The target is transaldolase from the Terrabacteria group.

Target sequence: MIREAVELAKIHKNIIIKIPMTAEGLKAVKVLSSENIKTNITLIFSAGQALLAARAGATYVSPFVGRLDDISTDGMELISEIVDIFNYHNIKSEIIAASIRHPMHVTQAARIGCHIATVPYKVLVQMTKHPLTDRGIEQFLKDWETVPKN

Starting nanobody, numbered sequentially along the chain: QVQLVESGGGLVQPGGSLRLSCAASGFIFRNFAMNWVRQPPGKGLEWVSGIDSDDGSTTYADSVEGRFTIIRDNDKKMVYLQMTSLKTEDTAVYYCALERILILNSPGNFNLVEGQGTQVTVSS

The two are predicted to dock like this:
């Protein structure tokens, strides 16, 4: 894991190394941070995990929202908790909301002050659409058809 | 610098086949889910297909399922879209795309697509 990450960082200087939340992952982050290699600890499902990741030197922490929702837990409440803790203690690690499932997750993350969201492309496309926008466009096109052509 | 270059588009008749290619550079390709999206004339972007980075699992929009196949080659840093049984409603500019990172707390350059796309026209 660490050897491969260091080799990748030599090839791509601005790379961010993704590391899963484990004891081994925390050790890897500490080493990589000492070498000025940016890291993102993923698969975070609790505020304690986020805190450990940030204090190990992770550049980013990636709590997963939708996976918590799948087990009837409010994943966006986790994001909110992490935001509050990091702000209270001036923790500079940035929070990437991951496991986004729908447009409302994105707007909720934005409302509570989350730094970054990893958005599936399908969700991003959904965010550009609204039935009332479609109706408005349809009406504009009908109005345009009534414009004299000559 | 992320670069995605689409190619392989063209004019085909309904029922025909076409294979689109996307060459990727400037990022660690194997770490990112890749997608095809399209923009029909006078319409917004429409998601077509995606392929996961972890297990290579594929997903498709209902309108193309069974007709289109997304394929990735991590060694060559390529994504392909094999299209068959093409219909006139498949006419669009096709783009490949990677997942998006939204910077929520600062302004940034927010583009939905990276490349120039490749035109597919299905007409008799």

All structures and binding effects described here are inferred by computation rather than measured.

## Mutant 1

Q: The starting nanobody is the first template. What happens on changing leucine 102 to glutamate and leucine 104 to valine in its third binding loop, CDR3?

A: Predicted binding is weaker, so the template stays. Neither design is placed reliably on the target, and the effects of the added charge and the shortened side chain cannot be separated.

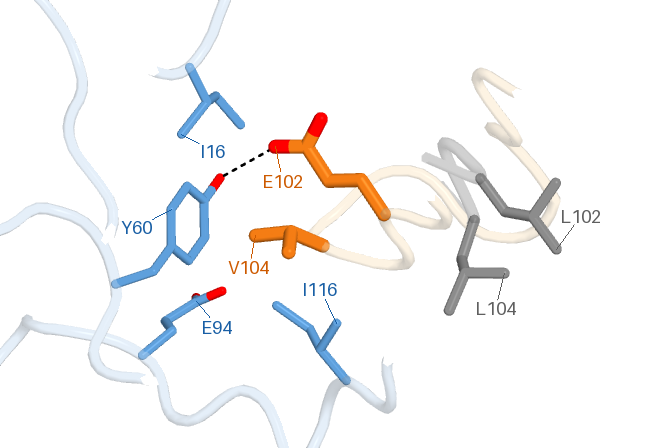
Leucine 102 to glutamate and leucine 104 to valine near target Glu94 and Ile116, with the old binder overlaid on the new pose (old side chains gray, new orange, target blue). In every panel, a dashed line is a polar contact in that particular model; the discussion ignores those that don't recur across predictions.

## Mutant 2

Q: What does phenylalanine 110 to asparagine do, further along CDR3?

A: Predicted binding is about the same, and Phe110 is kept. A small polar amide replaces an aromatic ring, but both poses are too uncertain to explain the tolerance.

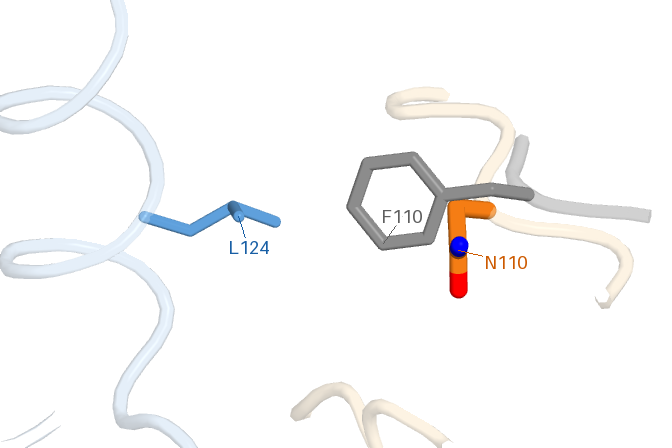
Phenylalanine 110 to asparagine, with target Leu124.

## Mutant 3

Q: How does isoleucine 28 to tryptophan fare in the binder's first loop, CDR1?

A: It ties with the template in silico and is set aside. Neither side chain has contacts that can be trusted.

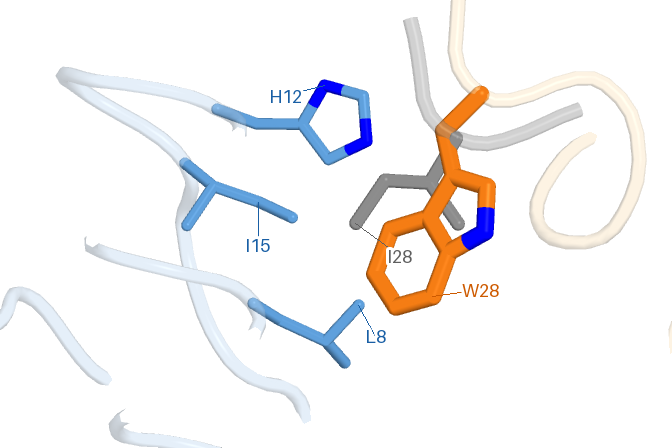
Isoleucine 28 to tryptophan, with target Leu8, His12 and Ile15.

## Mutant 4

Q: What follows from valine 113 to lysine, at the end of CDR3?

A: The prediction hardly moves, so Val113 stays. The substitution adds length and positive charge, but its surroundings on the target are unresolved.

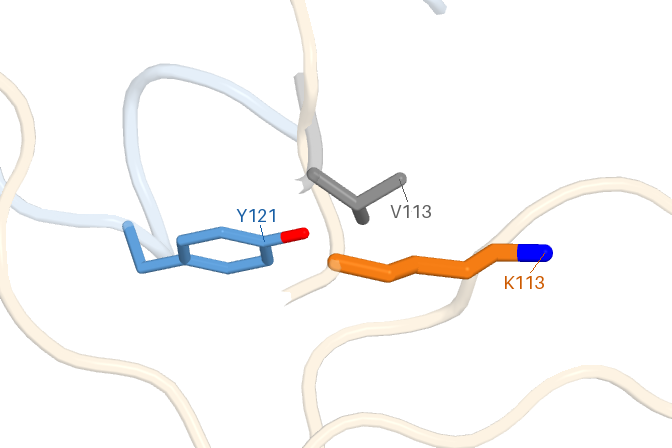
Valine 113 to lysine, with target Tyr121.

## Mutant 5

Q: How does the binder respond to leucine 102 to tyrosine?

A: It underperforms in silico, and Leu102 remains. A rigid ring with a hydroxyl may fit less well than leucine, though no dependable pose supports this inference.

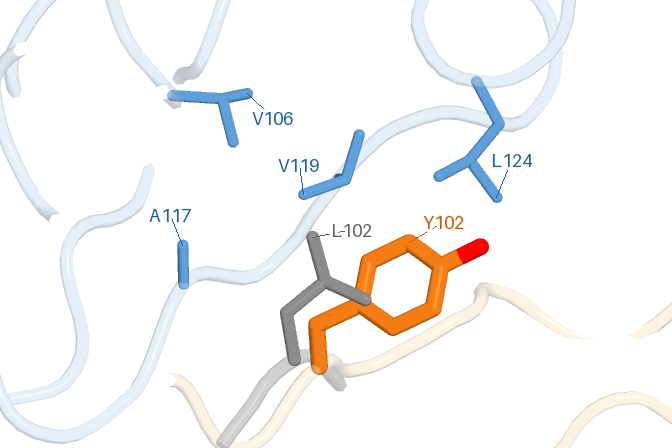
Leucine 102 to tyrosine, with target Val106, Ala117, Val119 and Leu124.

## Mutant 6

Q: What is the effect of leucine 104 to proline in CDR3?

A: The result is a predicted loss, leaving the template unchanged. Contacts are uncertain before and after, but proline restricts the backbone and removes its amide hydrogen, either of which could matter here.

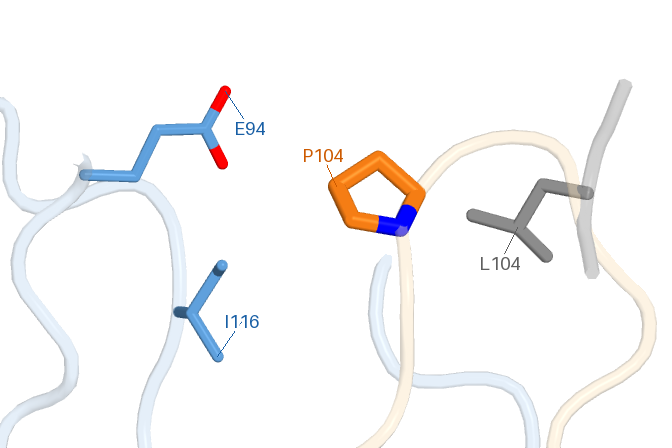
Leucine 104 to proline near target Glu94 and Ile116, with the old binder overlaid on the new pose.

## Mutant 7

Q: What comes of pairing isoleucine 103 to leucine with asparagine 105 to histidine in CDR3?

A: Predicted binding holds roughly level, and neither substitution is kept. One position stays hydrophobic and the other polar, which may account for this, although the binder's placement remains unsettled.

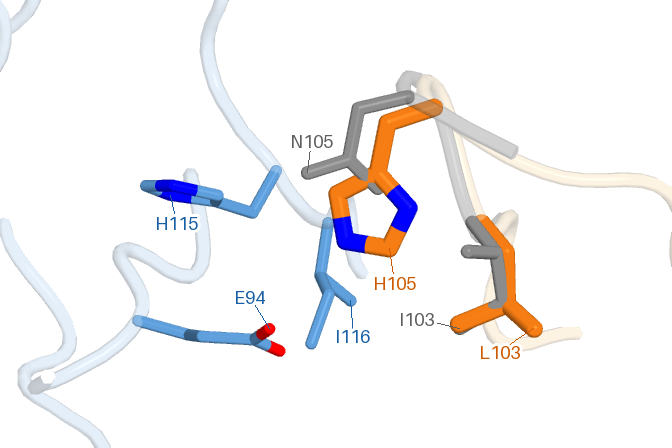
Isoleucine 103 to leucine and asparagine 105 to histidine, with target Glu94, His115 and Ile116.

## Mutant 8

Q: How does leucine 104 to tryptophan affect the binder?

A: There is no clear predicted change, so Leu104 stays. The position seems to accept a larger hydrophobic side chain, but neither model establishes what it touches.

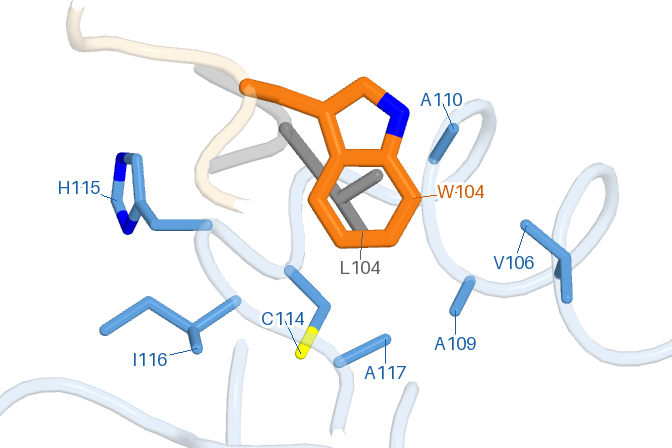
Leucine 104 to tryptophan, with target residues including Ala109, Ala110 and His115.

## Mutant 9

Q: What happens with isoleucine 28 to leucine in CDR1 plus phenylalanine 110 to methionine in CDR3?

A: The mutant roughly matches the template in silico and is not adopted. Both substitutions preserve hydrophobic character, and there are no reliable contacts to compare.

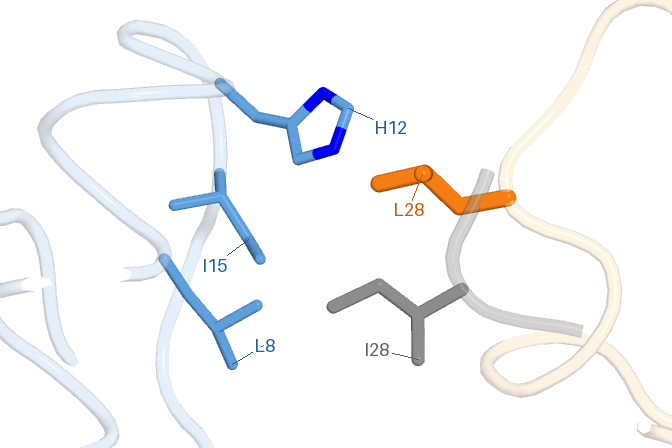
Isoleucine 28 to leucine, with target Leu8, His12 and Ile15.

## Mutant 10

Q: What does leucine 112 to arginine do near the end of CDR3?

A: Predicted binding is weaker, and Leu112 is retained. A charged group may be unwelcome where leucine could pack, but with both poses in doubt this is conjecture.

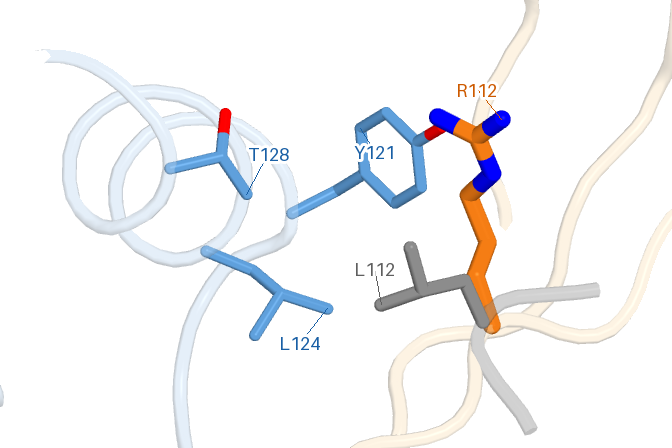
Leucine 112 to arginine, with target Tyr121, Leu124 and Thr128.

## Mutant 11

Q: How does isoleucine 28 to threonine fare in CDR1?

A: It gives a predicted gain, and this mutant becomes the template. The binder now has a credible pose, yet the smaller, more polar Thr28 makes no consistent contact with the target. Its contacts therefore do not explain the gain.

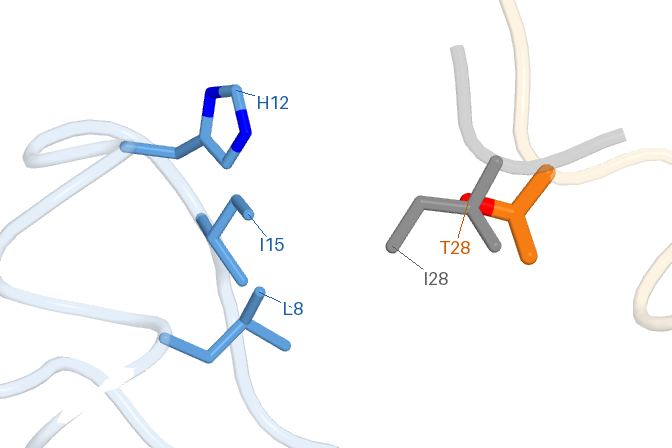
Isoleucine 28 to threonine, with target Leu8, His12 and Ile15.

## Mutant 12

Q: On the Thr28 template, what follows from leucine 104 to valine alone?

A: The mutant underperforms in silico and is dropped. Binder Leu104 nestles against target Ala109 and Ala110 in a helix and the stretch from Cys114 to Ala117, forming a backbone hydrogen bond with His115. With valine, the pose becomes unreliable.

Since proline also gives a predicted loss while tryptophan is tolerated, this largely nonpolar patch probably needs a side chain with enough reach.

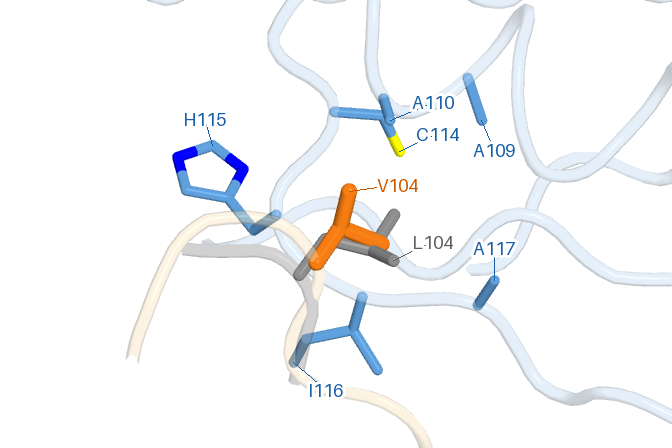
Leucine 104 to valine, with target Ala109, Ala110 and Cys114 through Ala117.

## Mutant 13

Q: What is the effect of isoleucine 103 to arginine in CDR3?

A: Predicted binding is stronger, and Arg103 joins Thr28 in the template. Isoleucine rests against target Ile116. Arginine keeps that contact and adds a salt bridge to target Glu94, although binder Leu104 loses its packing with target Ala117.

Arginine's hydrocarbon stem can pack while its charged tip reaches the acid. The charge pair plausibly supplies the gain, and the leucine of mutant 7 cannot form it.

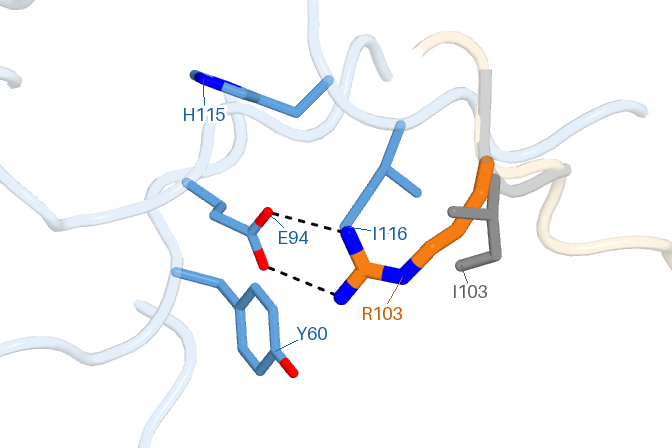
Isoleucine 103 to arginine, with target Tyr60, Glu94, His115 and Ile116.

## Mutant 14

Q: With Arg103 in the binder, what does the reversion of threonine 28 to isoleucine do?

A: Predicted binding is essentially unchanged, and the template keeps Thr28. Isoleucine only grazes target Ile15, while threonine has no lasting partner. Threonine's earlier advantage thus appears to depend on the rest of the sequence.

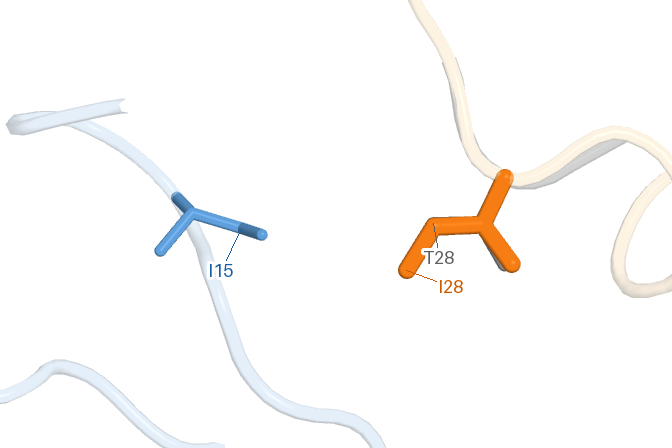
Threonine 28 to isoleucine near target Ile15, with the old binder overlaid on the new pose.

## Mutant 15

Q: What comes of combining leucine 102 to threonine with asparagine 105 to leucine in CDR3?

A: The predicted loss is large, so the template stands. Binder position 102 keeps its backbone hydrogen bond with target Ala117 but no longer packs against Val119. Position 105 shifts from target His115 to Gly113, and binder Leu104 trades packing with target His115 for Ala117.

Threonine may be too short and polar for this spot, while the tyrosine result suggests that size alone is not the answer. Neither substitution is tested singly, so either could be responsible.

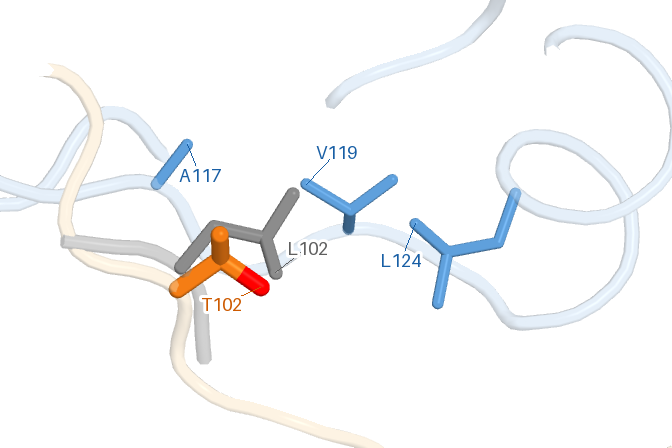
Leucine 102 to threonine, with target Ala117, Val119 and Leu124.

## Mutant 16

Q: How does the binder respond to isoleucine 101 to proline together with valine 113 to methionine, both in CDR3?

A: It far outperforms the template in silico, and both substitutions are kept. Their own contacts are slight. Ile101 brushes target Ile116, Ala117 and Thr118, whereas proline brushes only Ile116 and Ala117. Valine and methionine alike just reach target Tyr121.

The larger changes lie elsewhere. Binder Trp47 now packs against target Val125, and binder Glu99 meets target Pro120 and hydrogen-bonds to the backbone of Tyr121. Binder Arg100 gives up its backbone hydrogen bond with target Val119 and its packing with Leu124. The loop may settle into a better-fitting shape, but neither substitution can be credited alone.

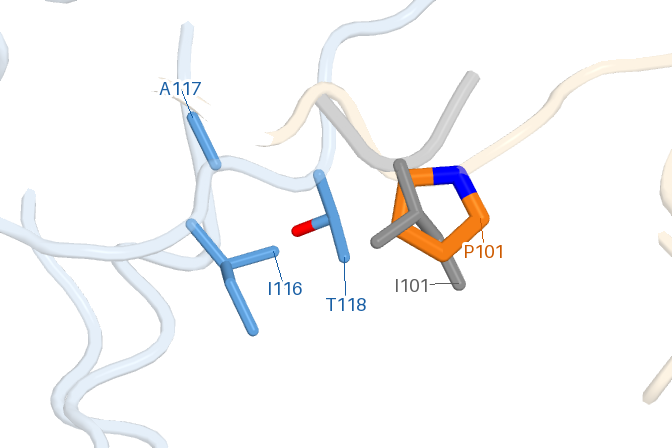
Isoleucine 101 to proline, with target Ile116, Ala117 and Thr118.

## What the predictions favor

The best design is mutant 16, which carries Thr28, Pro101, Arg103 and Met113. Its predicted binding is far stronger than that of the start, and its interface is modelled with confidence.

Its sequence is: QVQLVESGGGLVQPGGSLRLSCAASGFTFRNFAMNWVRQPPGKGLEWVSGIDSDDGSTTYADSVEGRFTIIRDNDKKMVYLQMTSLKTEDTAVYYCALERPLRLNSPGNFNLMEGQGTQVTVSS

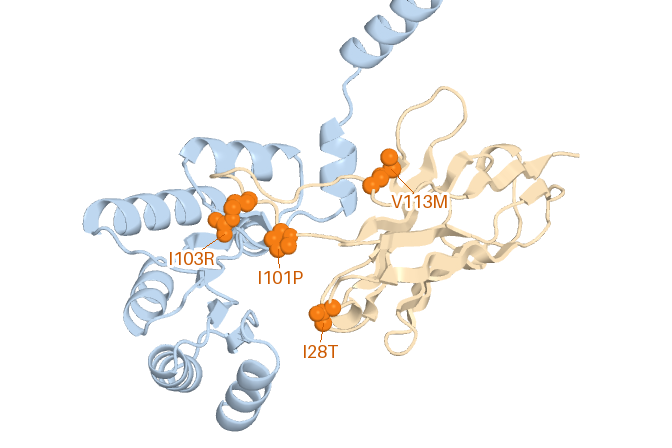
The whole complex, with the target pale blue, the binder pale orange and side chains that differ from the start as orange spheres.

The predictions favor a CDR3 that pairs its backbone with target His115 and Ala117, through binder Leu104 and Leu102 respectively. Position 102 suits leucine, which lies against target Val119. Position 103 suits a long, positive side chain that reaches target Glu94, and position 104 a sizeable hydrophobic one facing target Ala109 and Ala110. Binder Asn105 rests on target His115, and binder Asp54 forms a salt bridge with target Lys18.

A second patch centers on the target helix bearing Tyr121, which is contacted by binder Asn35, Val37, Trp47, Ala97, Glu99 and Leu112. Leu112 also covers target Leu124 and appears best kept hydrophobic. Binder Phe110 touches the same leucine but is replaceable, at least in the starting design.

The models favor keeping Pro101 and Met113 together, and show little preference between threonine and isoleucine at 28 once Arg103 is present. They disfavor valine or proline at 104, tyrosine at 102, arginine at 112, and the pairing of Thr102 with Leu105.